# A Minibinder on a Bacterial Selenoprotein B Reductase, Substitution by Substitution

The target was selenoprotein B glycine/betaine/sarcosine/D-proline reductase from Bacteria, and the chain used may have been one domain of it. In this document, structures and binding effects alike were computed, not observed. Whether any of these designs really bound was unknown.

Target sequence: MGKFKRLKNQTLAKVYTKIPSLVDLYAKGAELVVNTTTPFSPLNKPLERCRLVLVTTGGIHAIDQKPFDMSDKKGDPSYRELPSDIGVEQLTITHDYYNHADALADPNLVLPIEPLRQLLHQGMIGSIGPRFFSFMGHVLGEHLKTLTDTTAPEVAAALIADEVDAAFLTPT

The binder was a minibinder of 74 residues.

Starting design: SPPPTYLVSKSKTSFEEMVNFLKGLGLSDEEMLVNLKLIIIAMKLFGYNDPEVQKRVKKMEKEYEELKKEFESN

Here is the predicted structure of the unmutated complex.
């Protein structure tokens, strides 16, 4: 629960802190709670000028992408990059660690792409970034070190490179 | 440019709790309103297809507009 060291308040720290916490809470059957354990970096411009993206730990991936590794009991610390214009019909979940039947029927439950697009069309946000990222929500042991030291930093760097103002982390 | 803001919102968070959290950050009125709206949007997204969450979101949107009017009155 509080075992992971807090990272500095850069984009990397936000992604790291949330992803390890989600894995720990997800493994115990809890929903993610945003509270005092994750630094919040307030926006200083109107949402109509902000670029927003989605990140998920629901193990969602495109049908043509390699599924997450289900053979390792300690999970898979890798991620999948999804083009933000992907259709929900092109998404699937390969995951043994939660009941995902509802999410297979409606991927927006894990990755709310269509609701986010509605906000854009309504003028509530400025833009949607070029890509979303998906992690497997079950990552333990040495794979947690790989997630913390390697794969989550890569995603955070990609979000910085895409000039993303805010990322919504959608738990499972 | 500043690093992206990461936000996950719990569907049961009250408007008062959101305001109190943001007050602890020392924001201006304008910054308060932008970040309140961001949190409300997060709830709308995370509570997709949940009628109870969407009822709470609509109530929070009304509370947001009331607070906005209070800020404009000063």
């Amino acid at each position: 629960m509080g075992k992971f060291k807090r990272l500095k308040n850069q984009t990397l720290a936000k992604v790291y802190t949330k992803i390890p916490s989600l894995v720990d809470l997800y493994a115990k059957g809890a929903e993610l709670v945003v509270n005092t354990t994750t630094p919040f970096s307030p926006l200083n411009k109107p949402l109509e000028r902000c670029r927003l993206v989605l990140v998920t730990t629901g193990g969602i991936h495109a049908i043509d992408q390699k599924p997450f590794d289900m053979s390792d009991k300690k999970g898979d610390p890798s991620y999948r990059e999804l083009p933000s214009d992907i259709g929900v019909e092109q998404l699937t979940i390969t995951h043994d660690y939660y009941n995902h039947a509802d999410a297979l029927a409606d991927p927006n439950l894990v990755l709310p792409i269509e609701p986010l697009r509605q906000l854009l069309h309504q003028g509530m946000i400025g833009s949607i970034g070029p890509r979303f990222f998906s992690f497997m929500g079950h990552v333990l042991g040495e794979h947690l070190k790989t997630l913390t030291d390697t794969t989550a930093p890569e995603v955070a760097a990609a979000l910085i490179a895409d000039e993303v103002d805010a990322a919504f982390l959608t738990p499972t | 440019s500043p690093p992206p803001t990461y936000l996950v919102s719990k569907s049961k968070t009250s408007f008062e709790e959101m305001v109190n959290f943001l007050k602890g950050l020392g924001l201006s009125d304008e910054e308060m309103l932008v970040n309140l709206k961001l949190i409300i949007i997060a709830m709308k997204l995370f509570g997709y297809n949940d009628p109870e969450v969407q009822k709470r979101v609509k109530k929070m949107e009304k509370e947001y507009e009331e607070l906005k009017k209070e800020f404009e009155s000063n």

The site on the target was largely greasy. One side was a loop, Phe40 to Glu48. A strand ran through the middle, with Ala166, Ala167, Phe168 and Leu169 facing the binder. Helical residues, among them Leu109, Pro115, Leu116, Leu119 and Leu159, closed the other side.

The starting binder met this surface in two ways. Its first strand lay along the target's strand, where binder Thr5 and Leu7 paired backbone to backbone with target residues. Its second helix supplied most of the side chains: binder Asn35 bonded to the backbone of target Leu43, while binder Leu38, Ile41, Ala42, Leu45 and Phe46 gathered around target Phe168. Just past that helix, binder Tyr48 rested on target Asn108, Leu109 and Pro115.

Each variant below was compared with the best design so far, which I'll call the reference. At the outset, that was the starting design.

## Val8Ile

The Val8Ile variant was built from the reference. Toward the target, it was predicted to be neither stronger nor weaker, or very nearly so.

Val8 sat in the loop after the binder's first strand, against target Leu169. In the new model the binder shifted, and Ile8 touched target Leu25 instead. Elsewhere, binder Val34 gained target Leu47 and binder Asn49 gained target Leu109. Both side chains were greasy and similar in size, which may be why so little changed. The starting design remained the reference.

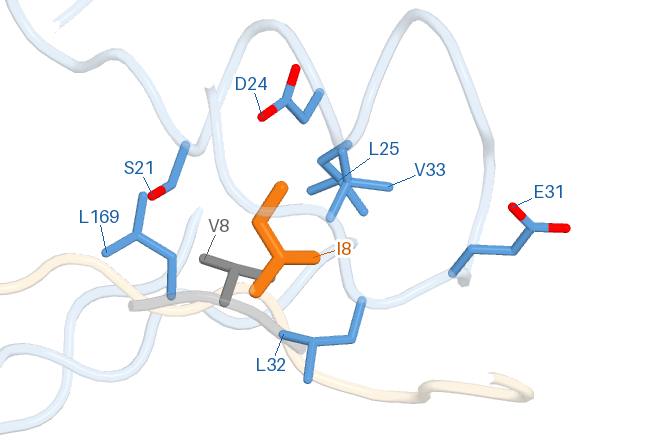
Close-up of Val8Ile, with the old side chain in gray, the new one in orange and target residues, including Leu25 and Leu169, in blue. Throughout, dashed lines are the polar contacts of just the one model drawn; the discussion ignores those that don't recur across predictions.

## Leu45Ile/Tyr48Lys/Gln54Lys

The Leu45Ile/Tyr48Lys/Gln54Lys variant of this binder was predicted to be a far weaker binder than the reference.

In the reference, Leu45 filled a pocket lined by target Pro112, Pro115, Leu116, Leu119 and Phe168, and Tyr48 lay beside it on target Asn108, Leu109 and Pro115. Gln54, on the third helix, had no steady contact. The variant's placement on the target could not be modelled reliably, so its new contacts were unknown. Swapping an aromatic ring for a charged lysine at 48 probably suited this greasy patch poorly, but the three substitutions were not separated. The reference stayed as it was.

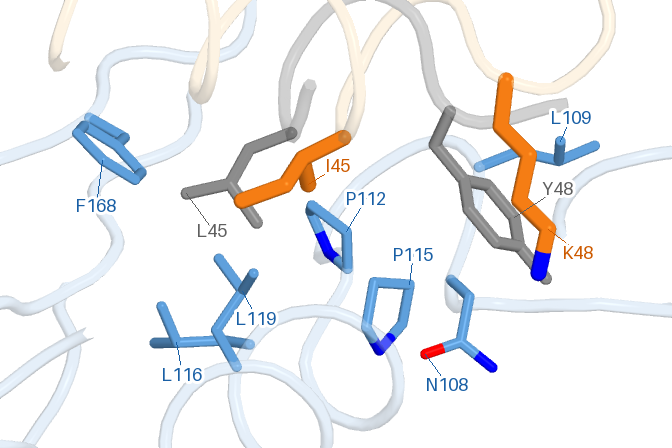
Close-up of Leu45Ile and Tyr48Lys, with target residues Leu109, Pro112, Pro115, Leu116 and Phe168 drawn.

## Pro4Tyr/Thr5Tyr/Leu38Val

Binding to the target after Pro4Tyr/Thr5Tyr/Leu38Val was predicted to be reduced, tentatively.

Before, Pro4 touched target Val164 and Asp165. Thr5 paired with the backbone of target Asp165 and Ala167, and its side chain bonded to the backbone of target Ser41. Afterward Tyr4 had no steady contact, and Tyr5 had moved to target Tyr16 and the backbone of target Pro39. Val38 kept target Leu47 and Phe168 but exchanged target Leu43 for Val15. The binder shifted, and its Phe21 and Leu22 came away from target Phe40. Tyrosine's bulk at position 5 may have disturbed the strand pairing, though no single substitution could be blamed. None was carried forward.

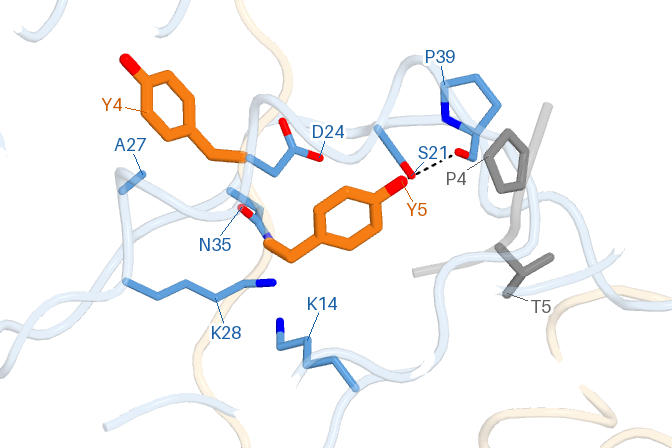
Close-up of Pro4Tyr and Thr5Tyr, with the old binder laid onto the new pose and target residues including Lys14, Asn35 and Pro39 drawn.

## Leu7Tyr/Leu38Gly/Ile41Met

Engineered into the reference, the Leu7Tyr/Leu38Gly/Ile41Met combination was predicted to tighten binding to the target.

Leu7 had made only a backbone pairing with target Ala167. Tyr7 kept that, added one with target Leu169, and laid its side chain on target Leu43, Ala166 and Phe168. Met41 held target Leu119 and Phe168 and also reached Leu47 and Ile125. Gly38 gave up most of what Leu38 had touched. The binder shifted, and its Phe46 gained target Leu54. The larger side chains at 7 and 41 plausibly covered more greasy surface than Gly38 lost, but the three changes were tested only together. All three entered the new reference.

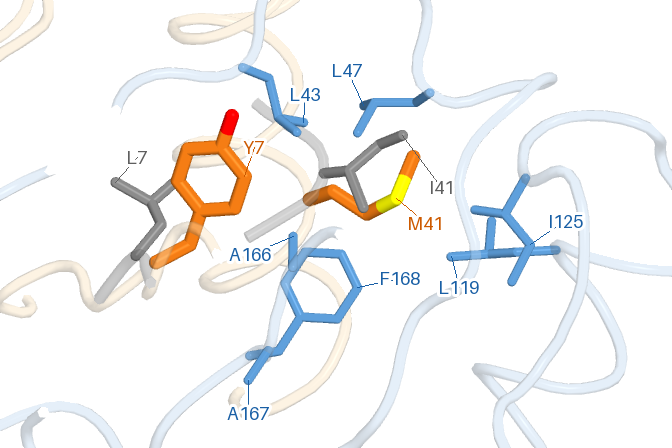
Close-up of Leu7Tyr and Ile41Met, with target residues Leu43, Leu47, Leu119, Ile125, Ala166, Ala167 and Phe168 drawn.

## Glu31Lys

Following Glu31Lys, the complex with the target was predicted to be about equally stable.

Glu31 stood at the rim, near the start of the second helix, and only grazed target Leu43 and Asn44. Lys31 formed a hydrogen bond with target Asn44. One polar contact at the edge may simply have counted for little. Glu31 was retained in the reference.

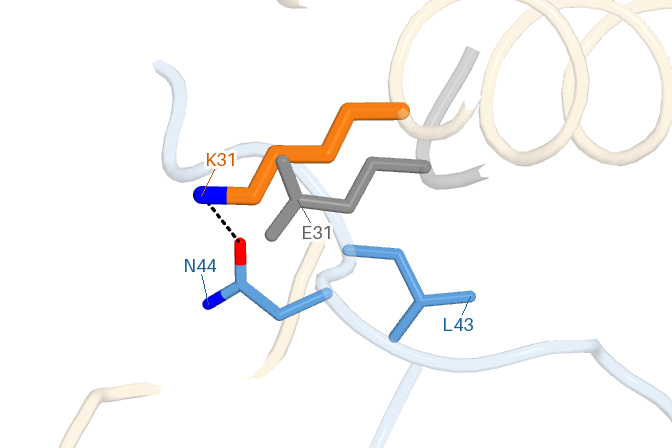
Close-up of Glu31Lys, with target residues Leu43 and Asn44 drawn.

## Thr5His

The Thr5His variant was built from the reference. Toward the target, it was predicted to be much the weaker binder.

In the reference, the Thr5 side chain bonded to the backbone of target Ser41 and Leu43 and also lay against target Phe40, Leu43 and Ala166. Its backbone paired with target Asp165 and Ala167. His5 kept only a faint touch on target Ala167. The binder shifted, binder Tyr6 left target Leu169, and binder Phe46 left target Leu54. Histidine's larger ring was probably a poor fit where small threonine had sat. Thr5 was kept.

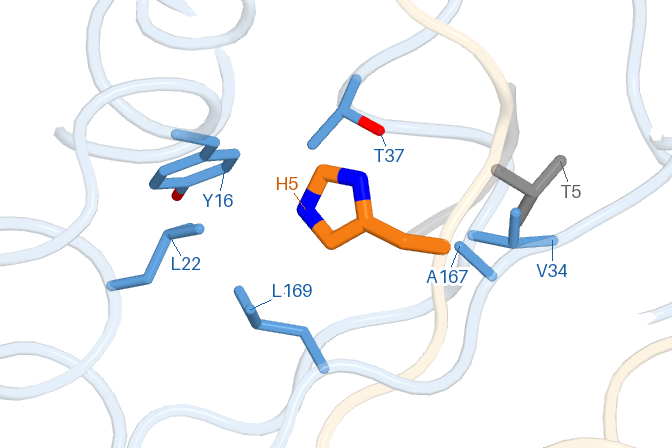
Close-up of Thr5His, with the old binder laid onto the new pose and target residues including Tyr16, Ala167 and Leu169 drawn.

## Tyr7Val/Met41Ile/Tyr48Lys

The Tyr7Val/Met41Ile/Tyr48Lys variant of this binder was predicted to be a far weaker binder than the reference.

Val7 kept both backbone pairings and target Phe168 but lost target Leu43 and Ala166. Ile41 merely brushed residues that Met41 had gripped. Tyr48 had bonded to target Asp106 and covered target Asn108, Leu109 and Pro115, whereas Lys48 held nothing steadily. Binder Phe46 also lost target Pro171. Smaller side chains at 7 and 41 and a missing ring at 48 would all be expected to cost contact, in shares that could not be told apart. The reference was unchanged.

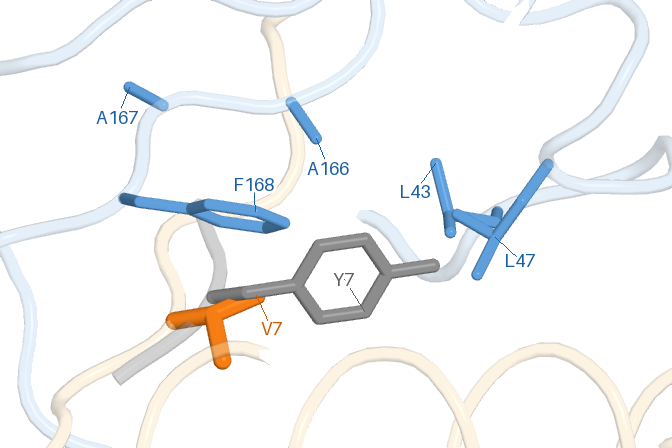
Close-up of Tyr7Val, with target residues Leu43, Leu47, Ala166, Ala167 and Phe168 drawn.

## Asn35Ile

Binding to the target after Asn35Ile was predicted to be greatly reduced, tentatively.

Asn35, in the second helix, had used its side chain to bond to the backbone of target Leu43 while resting on target Pro42 and Leu43. Ile35 kept only the greasy contact with Leu43. The binder shifted, and Thr5 lost its side-chain bonds to the target loop. Isoleucine's side chain cannot form hydrogen bonds, which likely explained at least part of the loss. Asn35 was retained.

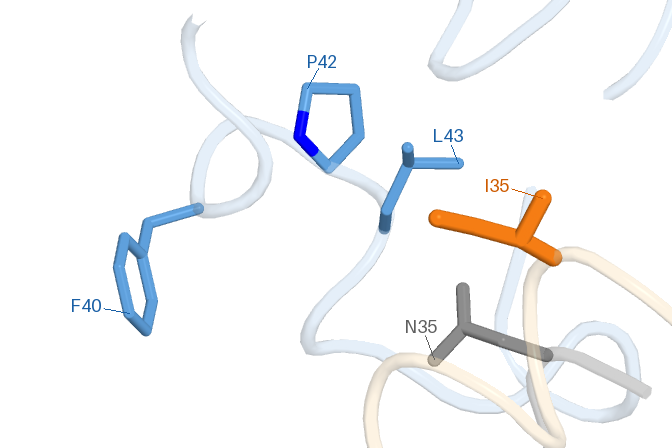
Close-up of Asn35Ile, with target residues Phe40, Pro42 and Leu43 drawn.

## Leu25Asn/Leu27Asn/Ala42Leu

Engineered into the reference, the Leu25Asn/Leu27Asn/Ala42Leu combination was predicted to loosen binding to the target severely.

Leu25 had rested on target Phe40, Leu27 on target Pro42, and Ala42 on target Phe168. No trustworthy placement emerged for the variant, so its contacts could not be described. Two polar asparagines in place of greasy leucines may have weakened the hold on the loop, but the larger residue at 42 could equally have been to blame. All three original residues stayed.

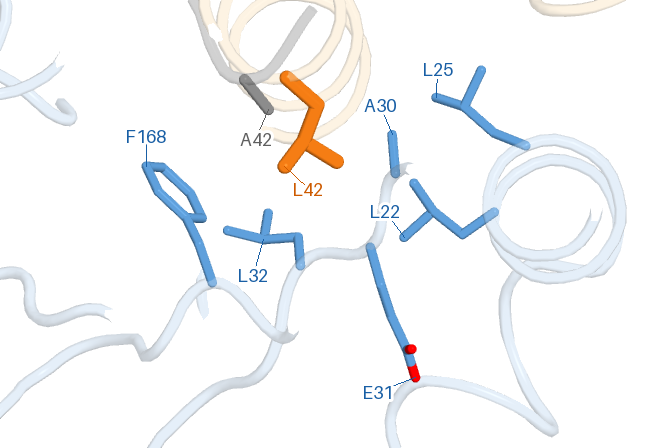
Close-up of Ala42Leu, with target residues including Leu25, Glu31 and Phe168 drawn.

## Pro3Lys/Phe21Leu/Leu25Arg

Following Pro3Lys/Phe21Leu/Leu25Arg, the complex with the target was predicted to be less stable.

Lys3 grazed target Ser41 and Ile160 just as Pro3 had. Leu21 picked up target Thr36, where Phe21 had held nothing steadily, and Arg25 still lay on target Phe40. The binder shifted, and Thr5 lost target Phe40. These modest differences did not clearly explain the result, nor show which substitution mattered. The reference was kept.

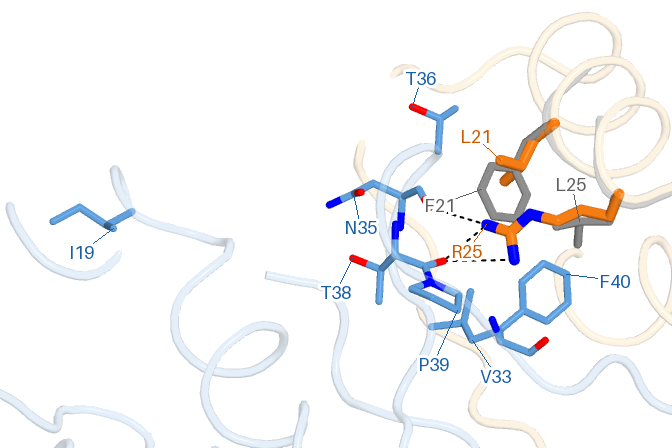
Close-up of Phe21Leu and Leu25Arg, with target residues including Thr36, Pro39 and Phe40 drawn.

## Tyr6Ser

The Tyr6Ser variant was built from the reference. Toward the target, it was predicted to be by far the weaker binder.

Tyr6, on the first strand, had covered target Leu159, Ala167 and Leu169. Ser6 held nothing steadily. As the binder shifted, binder Val8 found target Leu22 and Leu25 and binder Met41 found target Met124, but Pro4 lost target Leu159 and Thr5 lost its bond to the backbone of target Leu43. Serine was probably too small to replace the aromatic ring. Tyr6 was kept.

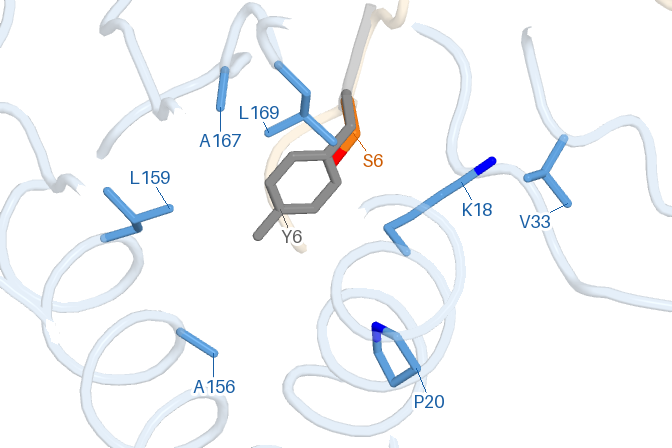
Close-up of Tyr6Ser, with target residues including Ala156, Leu159, Ala167 and Leu169 drawn.

## Thr5Leu/Val8His/Val34Leu

The Thr5Leu/Val8His/Val34Leu variant of this binder was predicted to be a weaker binder than the reference.

Leu5 touched only target Thr36, and all of Thr5's hydrogen bonds were gone. His8 kept target Pro171 but not Leu169. Leu34 held target Lys45 and added Asn44 and Pro46, while giving up Leu43. With the binder shifted, Met41, Leu45 and Phe46 each lost a target contact, though Met41 gained target Met124. Leucine's side chain could not replace threonine's hydrogen bonds, a likely part of the cost, but the shares of 8 and 34 stayed unknown. The reference stood.

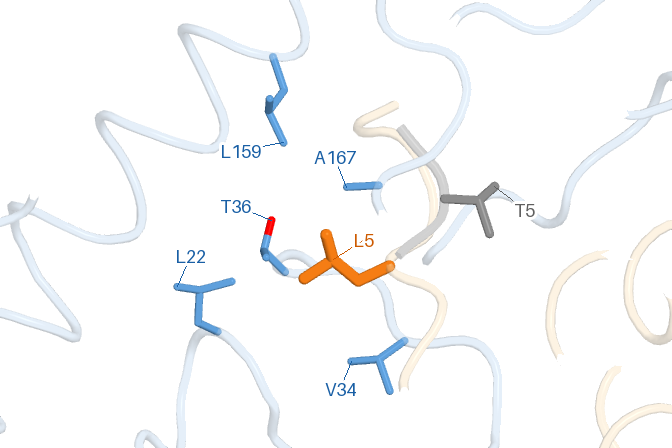
Close-up of Thr5Leu, with the old binder laid onto the new pose and target residues including Thr36, Leu159 and Ala167 drawn.

## Glu31Lys/Lys37Phe/Ala42Val

Binding to the target after Glu31Lys/Lys37Phe/Ala42Val was predicted to be greatly reduced, tentatively.

Lys37 had lain along target Leu47, and Ala42 had touched target Phe168. In the shifted model, none of the three new residues held the target steadily. Thr5 also lost target Ala166, and Met41 lost target Ile125. Valine's extra bulk at 42 may have crowded the helix against the target, although the new phenylalanine could have contributed as much. None of these substitutions was adopted.

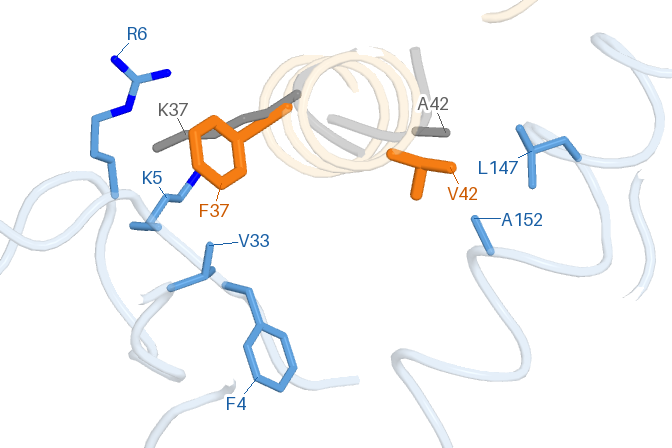
Close-up of Lys37Phe and Ala42Val, with the old binder laid onto the new pose and target residues including Phe4, Arg6 and Leu147 drawn.

## Lys37Ser

Engineered into the reference, the Lys37Ser mutation was predicted to loosen binding to the target.

Ser37 only skimmed target Leu47, where Lys37 had lain against it. Thr5 lost target Ala166, and Leu45 lost target Pro112. Serine's short side chain probably could not cover what the long lysine had. Lys37 was retained.

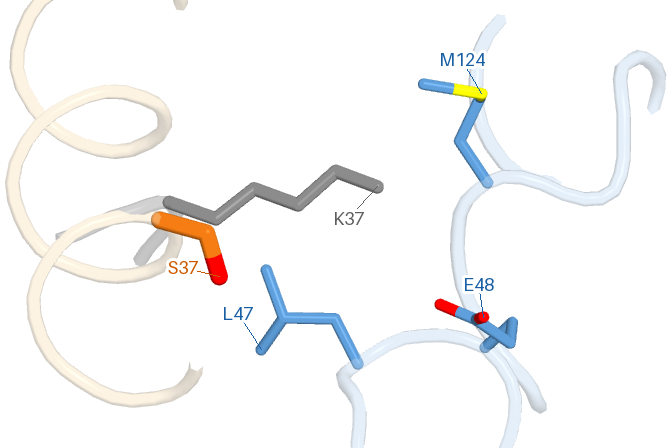
Close-up of Lys37Ser, with target residues Leu47, Glu48 and Met124 drawn.

## Pro4Ile/Phe21Tyr/Leu45Ala

Following Pro4Ile/Phe21Tyr/Leu45Ala, the complex with the target was predicted to be far less stable.

Ile4 kept target Leu159 and Ile160 and exchanged Val164 for Ala166. Tyr21 barely met target Thr17. Ala45 retained only Leu119 of the five target residues that Leu45 had touched. Binder Ser9 gained a backbone pairing with target Leu169, but Tyr6 lost target Leu159 and Phe46 lost target Pro171. Alanine was likely too small for the pocket at 45, though the trial did not isolate it. The reference was unchanged.

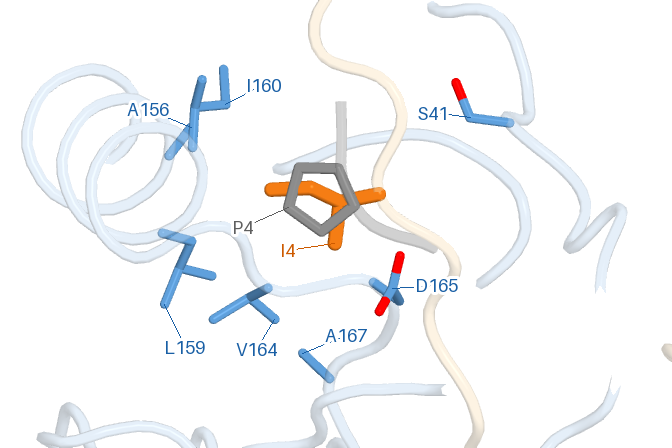
Close-up of Pro4Ile, with target residues including Leu159, Ile160, Val164 and Ala167 drawn.

## Tyr6Leu/Leu27Tyr/Ala42Phe

The Tyr6Leu/Leu27Tyr/Ala42Phe variant was built from the reference. Toward the target, it was predicted to be much the weaker binder.

The reference had Tyr6 on target Leu159, Ala167 and Leu169, Leu27 on target Pro42, and Ala42 on target Phe168. The variant's position on the target remained uncertain, so no new contacts could be trusted. Phenylalanine was far bulkier than alanine and may have been hard to fit at 42, but the other two changes were not ruled out. All three original residues stayed.

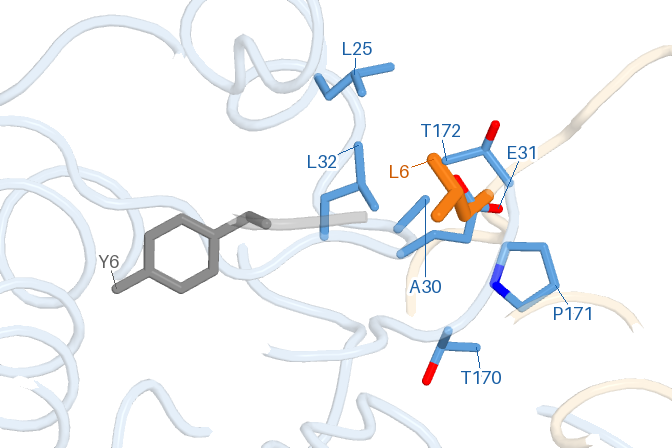
Close-up of Tyr6Leu, with the variant laid onto the earlier design's pose and target residues including Leu25, Thr170 and Pro171 drawn.

## Ile39Met

The Ile39Met variant of this binder was predicted to be a stronger binder than the reference.

Ile39, in the second helix, had held nothing on the target steadily. Met39 lay on target Phe40, while binder Phe46 gave up target Leu54. Methionine's longer, still greasy side chain probably let it reach the aromatic ring. Ile39Met joined the reference, alongside Tyr7, Gly38 and Met41.

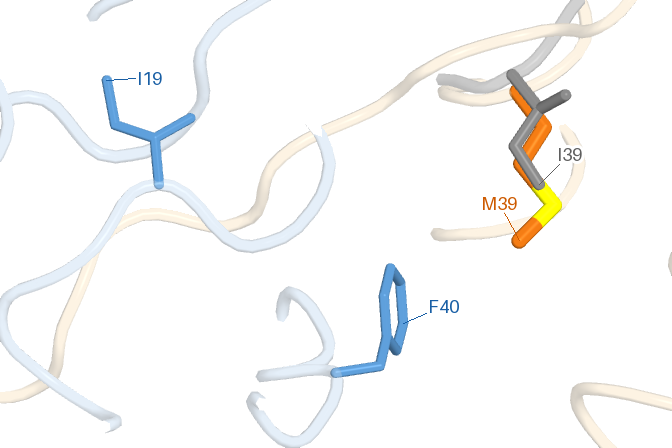
Close-up of Ile39Met, with target residues Ile19 and Phe40 drawn.

## Pro4Val

Binding to the target after Pro4Val was predicted to be essentially unchanged, tentatively.

Val4 kept Pro4's contacts with target Leu159 and Val164 and added Ala166. Both residues were small and greasy, which fitted the similar outcome. Pro4 was kept.

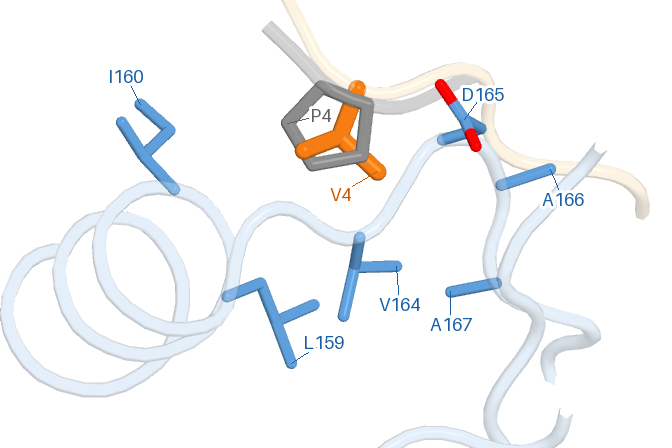
Close-up of Pro4Val, with target residues including Leu159, Val164 and Ala166 drawn.

## The Overall Best Design

The best design was the Ile39Met variant, which carried Leu7Tyr, Leu38Gly, Ile39Met and Ile41Met relative to the start. It was predicted to bind far better than the starting design, and its modelled interface was confident. In it, binder Lys37 also formed a salt bridge with target Glu48.

Final design: SPPPTYYVSKSKTSFEEMVNFLKGLGLSDEEMLVNLKGMIMAMKLFGYNDPEVQKRVKKMEKEYEELKKEFESN

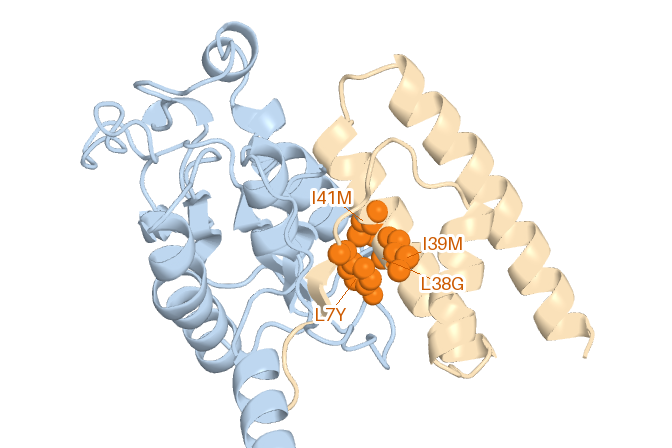
The whole final complex, with the target in pale blue, the binder in pale orange and the side chains that differ from the start as orange spheres.

## What This Target Wanted From a Binder

The predictions favored a first strand that paired with the target's strand. At position 5 they favored small, hydrogen-bonding threonine: histidine alone was costly, and tyrosine and leucine fared badly in company. At 6 they favored tyrosine, since serine alone lost heavily. Tyrosine at 7 looked helpful, but was never tested by itself.

On the second helix, the clearest evidence supported asparagine at 35, to hold the backbone of target Leu43, a long lysine at 37, and methionine at 39, to reach target Phe40. Methionine at 41, leucine at 45 and tyrosine at 48 looked valuable for covering greasy surface, though only grouped substitutions spoke to them. Glycine at 38 came with a gain whose source stayed unresolved.

The predictions advised against enlarging alanine 42: leucine, valine and phenylalanine all appeared in much weaker variants, though always with other changes. They also gave no support for lysine at 48 or a small residue at 45. Positions 4, 8 and 31 seemed more forgiving, each accepting one single substitution with little predicted effect. At 21, 25 and 27 the evidence was too mixed to assign blame, so the original greasy residues remained the cautious choice.